Client: One residue stands out at this site, a tryptophan near the start of the target's chain. The target is a RelE/ParE family toxin of a type II toxin-antitoxin system from Planctomycetota, possibly one domain of it, and the binder is a nanobody.

Target: MAQLRWSLQAAQDLEDICEFLARNSPQFACVFAQRAMTIIESIPDQPRLGSIVPEYNRPELRERLLYNYRIIYRLHGETVQIVTITHGARLLASDLLSEDG

Starting nanobody: QVQLVESGGGLVQPGGSLRLSCAASGFTDNIGTMGWFRQDPGKEREFVAALDLLDGSTAYADSVKGRFTISRDNAKNTLYLQMNNPKPEDTAVYYCARSIGRLGRLLEGLFLYWGQGTQVTVSS

In silico complex, binder last:
Amino acid sequence: MAQLRWSLQAAQDLEDICEFLARNSPQFACVFAQRAMTIIESIPDQPRLGSIVPEYNRPELRERLLYNYRIIYRLHGETVQIVTITHGARLLASDLLSEDG
Amino acid sequence: QVQLVESGGGLVQPGGSLRLSCAASGFTDNIGTMGWFRQDPGKEREFVAALDLLDGSTAYADSVKGRFTISRDNAKNTLYLQMNNPKPEDTAVYYCARSIGRLGRLLEGLFLYWGQGTQVTVSS
Repeated sequence: MAQLRWSLQAAQDLEDICEFLARNSPQFACVFAQRAMTIIESIPDQPRLGSIVPEYNRPELRERLLYNYRIIYRLHGETVQIVTITHGARLLASDLLSEDG
Repeated sequence: QVQLVESGGGLVQPGGSLRLSCAASGFTDNIGTMGWFRQDPGKEREFVAALDLLDGSTAYADSVKGRFTISRDNAKNTLYLQMNNPKPEDTAVYYCARSIGRLGRLLEGLFLYWGQGTQVTVSS
């Protein structure tokens, strides 16, 4: 139903995270990438299953969790956009998604 | 859901040409890499060619360089493999695949989306 769209930021985030994890465990980096893709591919089927991002409390801004990372996505019409993937201890900055007001 | 459907396979004479197509649906971004792979019965799947969706850069297996060309029609979200001067050794089932990773980066090899394949037979 909904179309999946990656932002350049989210794709870069996934590559950066996997390269970071691969420094210690190439096997875990592979597992991380595969599980991240499984979650992300499932989002268009049930877009509102992910929790509303509590920092912004907007129904169109959602998250799914993978280990200590947050997969943040935005619902916009019939599109699910993967906005960023970030470490959970890091996401308190209000300016990450300021363009959405 | 990302879906990839190959077409254009068939019988071709050595020295002729054939163009394979891969219709993609379920995404509209230009992120990652698309590629062609091939497999003979009983053998490992073999890389043929890849194209980075963001900057259009390409890579080819040594066995097909100069004979095959990978390209993409962004308007139709369709990937092509132009097979010029095919040889009997090119006989295989050809698969279209997509990775979220950039060409030349760590995740390039994570091809999680695959088509069902199309048979190419080069007569001897």

Consultant: That is W6, on a strand beside two helices. One helix carries the acidic E15, D16 and E19, the other A33, Q34, M37 and E41. The nanobody, numbered sequentially, meets the strand mainly with CDR1 and the helices with CDR3. All structures and binding effects here are computed estimates, untested by experiment.

Client: What does D29→G do in CDR1?

Consultant: It is predicted to bind better and becomes the baseline. Binder D29 lies against target W6 and hydrogen-bonds to its backbone, whereas glycine only grazes target L4. The pose shifts: binder N30 takes over that bond and I100 reaches target A33, though some contacts go, including I100's with W6. Glycine's flexibility may let the loop resettle.

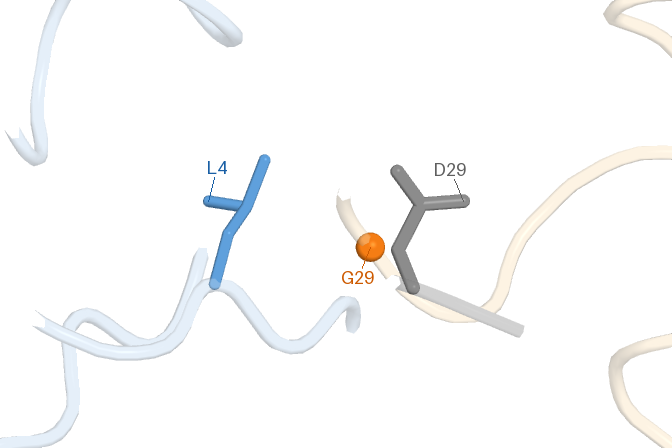
D29→G near target L4, with the old binder laid onto the new pose; in close-ups, old side chains are gray, new ones orange and target residues blue. Throughout, dashed lines are the polar contacts of just the one model drawn; a bond that most other predictions lack is treated as absent in the text.

Client: And L112→Y in CDR3?

Consultant: That variant underperforms badly in silico. The leucine rests against target Q34, but with tyrosine the binder has no reliable placement. Perhaps the larger ring cannot be accommodated with the loop as it stands.

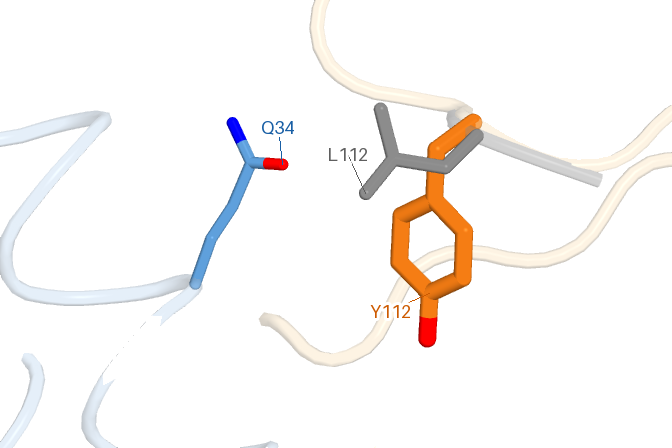
L112→Y near target Q34, laid onto the baseline pose.

Client: What about G109→V + L112→Y?

Consultant: Together they outperform the baseline in silico, and both are carried forward. Binder G109 has no lasting contact, while valine covers target C30 and A33. In a shifted pose, the tyrosine lies along target Q34 and M37 and hydrogen-bonds to T38, and binder I100 regains W6. Since the tyrosine fares poorly alone, valine may supply a hydrophobic foothold that lets it fit. Valine by itself is untested.

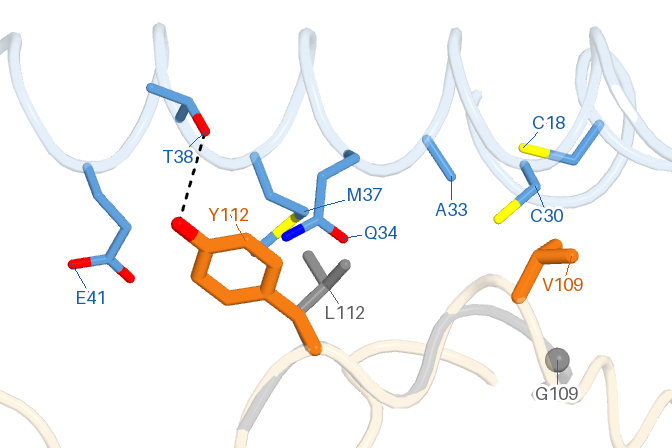
G109→V + L112→Y by target C30, A33, Q34, M37 and T38, with the old binder laid onto the new pose.

Client: Next, V109→D + Y112→N?

Consultant: Predicted binding is far worse, with no dependable pose. Aspartate puts a charge where valine meets target C30 and A33, and asparagine lacks the ring that covers Q34 and M37. Either could be responsible.

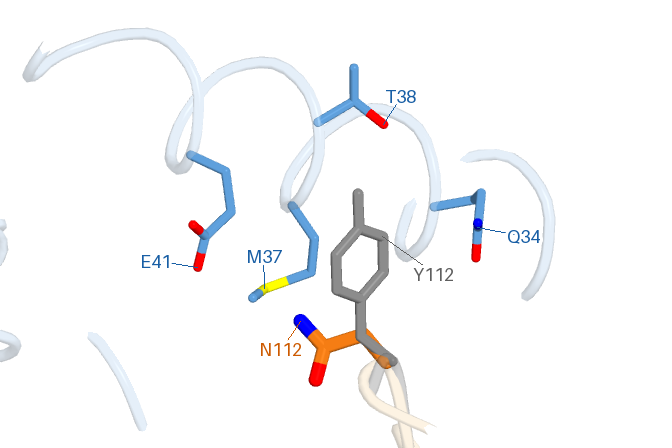
Y112→N near target Q34, M37 and T38, laid onto the baseline pose.

Client: How does I31→R + R105→E fare?

Consultant: It underperforms by a wide margin in silico, and its placement is uncertain. Binder I31, in CDR1, sits against the hydrophobic W6 and L8 of the target, an awkward home for a charge. Binder R105 forms salt bridges with target E15, D16 and E19, which would probably repel glutamate. The two effects cannot be separated.

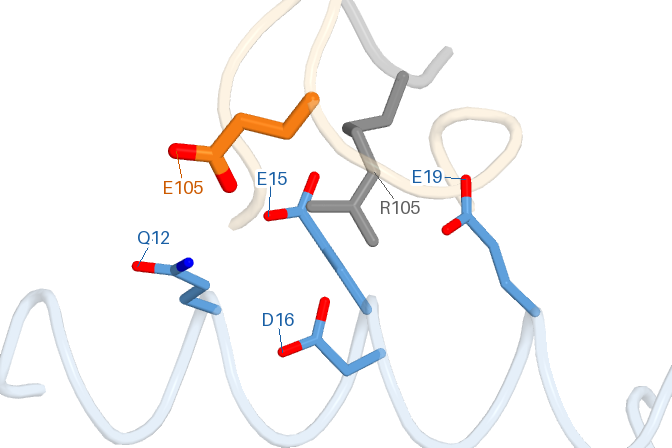
R105→E facing target E15, D16 and E19, laid onto the baseline pose.

Client: And I100→Q + R105→D?

Consultant: This pair is predicted to bind much worse, without a credible pose. Binder I100 nestles among target W6, A11, L14 and M37, a nonpolar patch offering little to glutamine's amide. Aspartate at 105 again sets acid against acid, so both swaps are suspect.

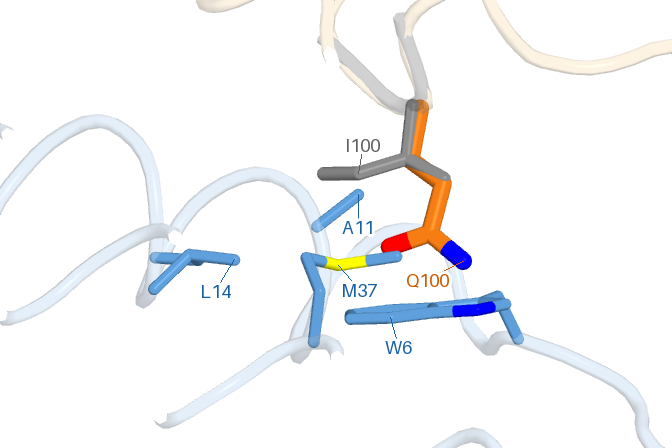
I100→Q among target W6, A11, L14 and M37, laid onto the baseline pose.

Client: What happens with R105→N alone?

Consultant: It falls far short of the baseline in silico. Asparagine still touches target E15 and E19 and hydrogen-bonds to E19, but the salt bridges vanish. Binder L107 also loses E15, and V109 loses A33. With this swap isolated, I infer that the acidic patch wants arginine's charge and reach, and a neutral hydrogen bond is a poor substitute.

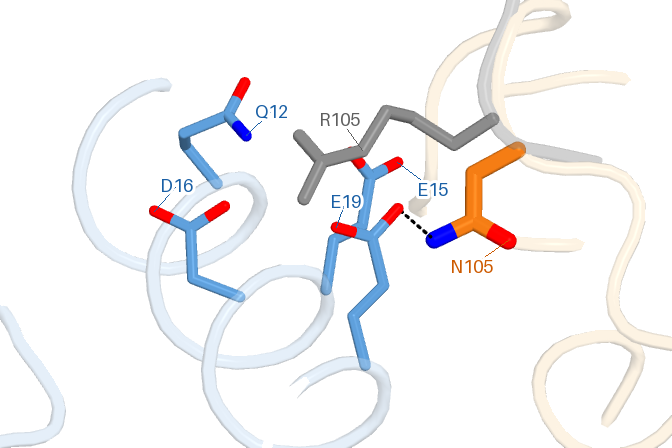
R105→N beside target E15, D16 and E19.

Client: How about I100→V + V109→R?

Consultant: The variant is predicted to bind far worse, and no trustworthy pose emerges. Valine at 100 stays hydrophobic but may fill less of the space by target W6 and M37. Arginine at 109 brings bulk and charge to the small C30 and A33 patch. Neither can be blamed alone.

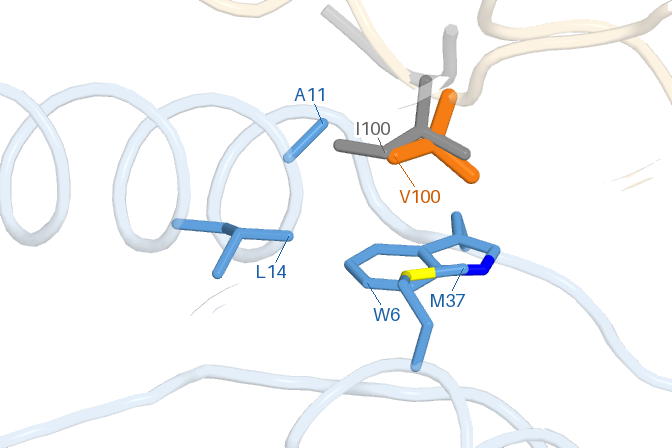
I100→V among target W6, A11, L14 and M37.

Client: And L54→V + L110→F?

Consultant: In silico, it underperforms heavily. Binder L54, in CDR2, only brushes target L8, and valine loses even that. Binder L110 leans on target L14 and E15, whereas phenylalanine meets C30 in a shifted pose. Binder L106 and L107 gain C18, but V109 loses C30 and I100 loses A11. The ring may displace its neighbors, though the CDR2 swap could contribute.

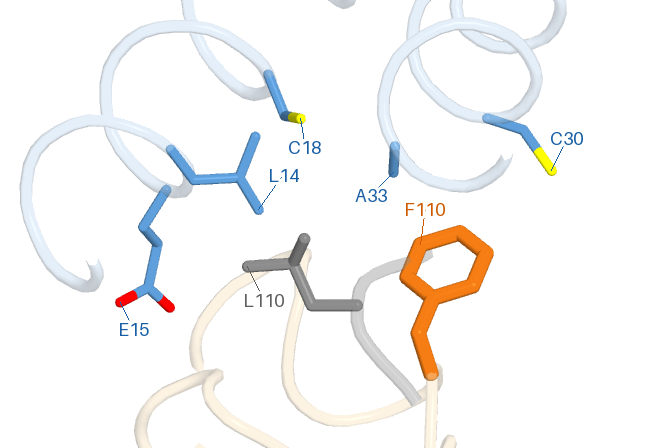
L110→F near target L14, E15, C18 and C30.

Client: What does G101→R give?

Consultant: Much worse predicted binding, with the pose left unresolved. Binder G101 makes only glancing contact with target E15. Arginine might seem a natural partner for that acid, but this position may lack room for a side chain or need glycine's backbone freedom.

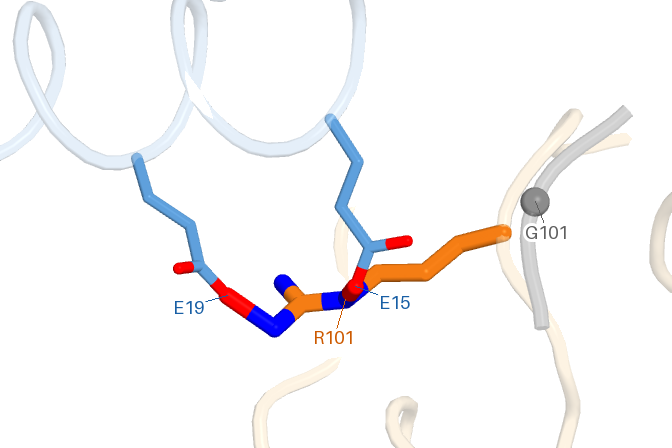
G101→R near target E15 and E19.

Client: Then L110→G + Y112→A?

Consultant: That underperforms severely in silico, and the binder finds no convincing position. Glycine removes the leucine against target L14 and E15, while alanine removes the ring along Q34 and M37 and the bond to T38. Together they probably leave too little surface to bury.

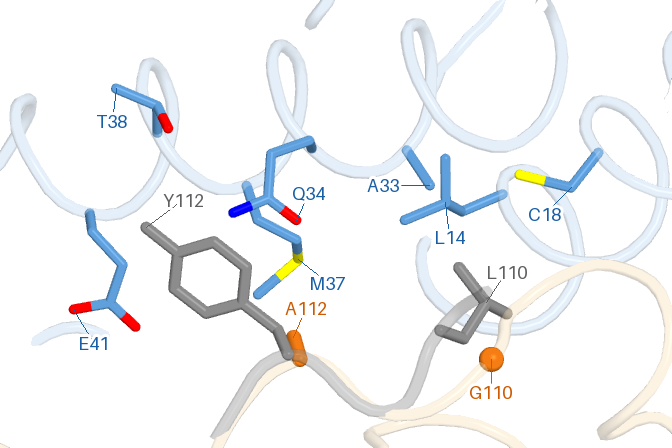
L110→G + Y112→A near target L14, Q34, M37 and T38, laid onto the baseline pose.

Client: What about Y113→W?

Consultant: It is predicted to bind far worse. Binder Y113 lies against target M37 and E41 and hydrogen-bonds to E41. Tryptophan, lacking the hydroxyl, settles by A33, Q34 and M37 instead. As the pose shifts, binder T28 picks up E41, but I31 loses L8 and I100 loses W6 and A11. The bigger ring seems to pull the binder off that hydrophobic patch.

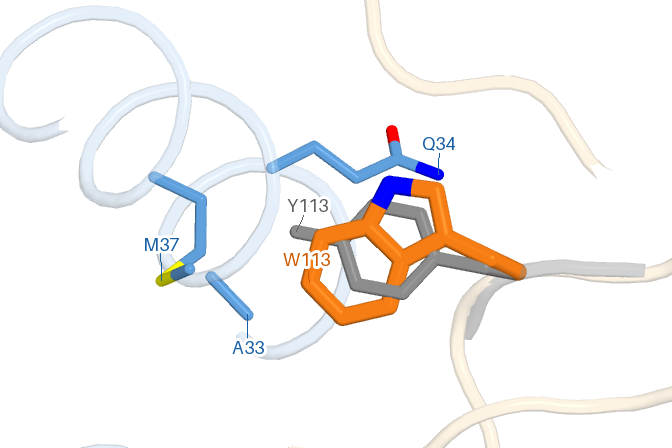
Y113→W by target A33, Q34 and M37, with the old binder laid onto the new pose.

Client: And L107→R?

Consultant: It underperforms sharply in silico, leaving no reliable pose. Binder L107 rests against target E15 and E19, presumably on their carbon stems. Acidic neighbors do not guarantee that arginine fits; compact nonpolar contact may matter more here.

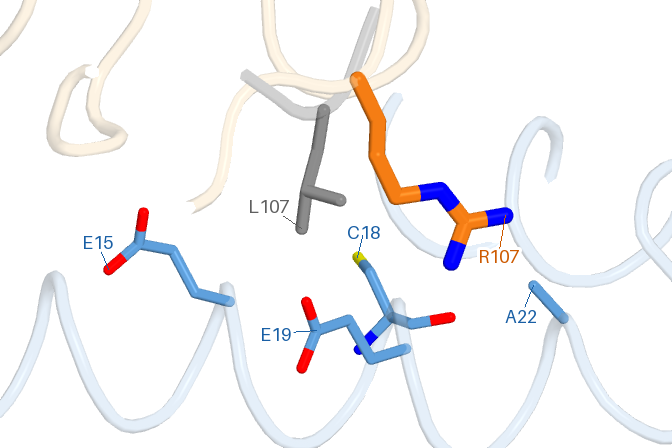
L107→R near target E15, C18 and E19, laid onto the baseline pose.

Client: How does G101→L + V109→R do?

Consultant: Binding is predicted to be much worse, and the placement is doubtful. Leucine adds bulk where glycine skims target E15, and arginine again replaces the valine on C30 and A33. Crowding at either position is plausible.

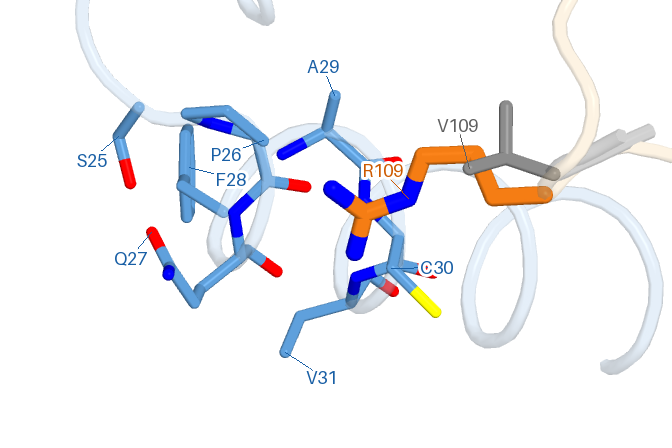
V109→R near target A29 and C30, laid onto the baseline pose.

Client: And T28→S + G101→Q?

Consultant: This one also underperforms greatly in silico, with no firm pose. Binder T28 lightly touches target Q3 and L4, and serine removes just a methyl group. Charged, nonpolar and polar replacements for G101 all appear in poor variants, which suggests glycine matters, though only the arginine is isolated.

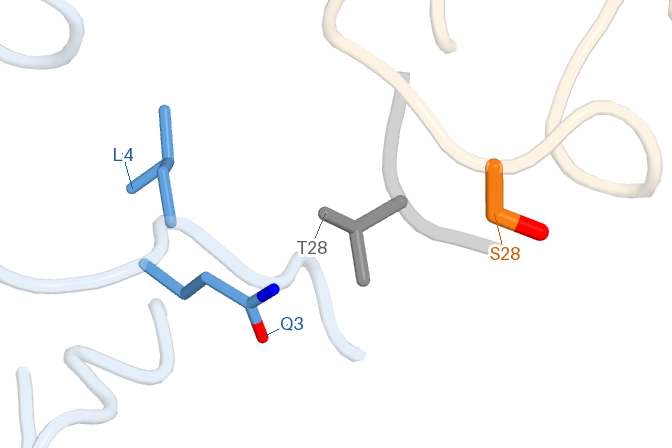
T28→S near target Q3 and L4, laid onto the baseline pose.

Client: What of R102→P + Y112→T?

Consultant: It is predicted to bind far worse, and its pose is unsettled. Binder R102 hydrogen-bonds to target E15 through its backbone, and proline has no amide hydrogen to donate. Threonine cannot span Q34 and M37 as tyrosine does. Either loss could explain it.

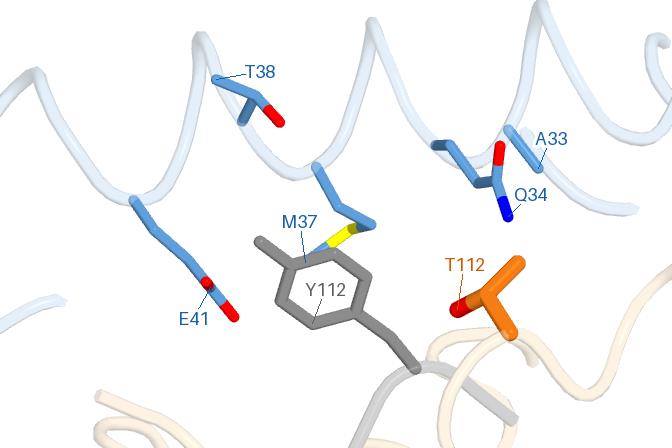
Y112→T near target Q34, M37 and T38.

Client: And G104→R + E108→L?

Consultant: The pair is predicted to bind better, so both are kept. Neither CDR3 position touches the target consistently before or after, so the contacts do not explain the gain. A more positive loop may suit the acidic helix, or its shape may be steadier, but neither swap can take the credit alone.

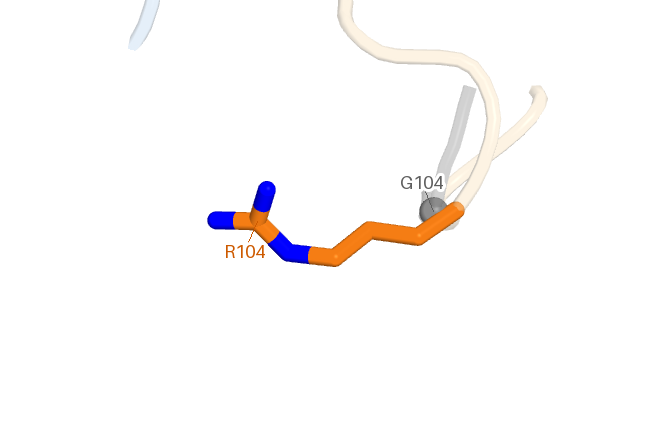
G104→R, with no target residue close enough to be drawn.

Client: Which design comes out best overall?

Consultant: That last variant, which carries D29→G + G104→R + E108→L + G109→V + L112→Y. It is predicted to bind far better than the starting nanobody, with a confidently modeled interface.

Final nanobody: QVQLVESGGGLVQPGGSLRLSCAASGFTGNIGTMGWFRQDPGKEREFVAALDLLDGSTAYADSVKGRFTISRDNAKNTLYLQMNNPKPEDTAVYYCARSIGRLRRLLLVLFYYWGQGTQVTVSS

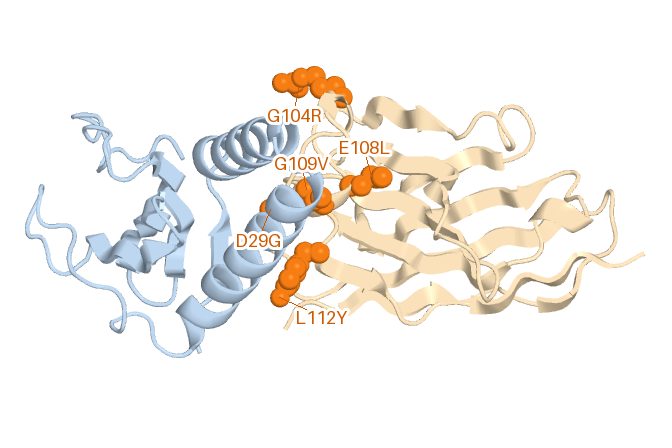
The final complex, with the target pale blue, the binder pale orange and side chains that differ from the start as orange spheres.

Client: So what does this target want from a binder?

Consultant: The predictions favor hydrophobic coverage beside a well-placed positive charge. Binder I31 and I100 cover the patch around target W6. Arginine at 105 bridges E15, D16 and E19, with L107, L110 and the backbone of R102 against the same helix. Valine at 109 covers C18, C30 and A33. Tyrosine at 112 lies along Q34 and M37, but is favored only alongside that valine. Y113 rests on M37 and hydrogen-bonds to E41. Glycine is preferred at 29 and 101.

The swaps to avoid most clearly are those predicted to hurt on their own: asparagine at 105, arginine at 101 or 107, and tryptophan at 113. Paired swaps also argue, less directly, against acids at 105, charged or polar residues on the hydrophobic patches, and small side chains at 110 and 112.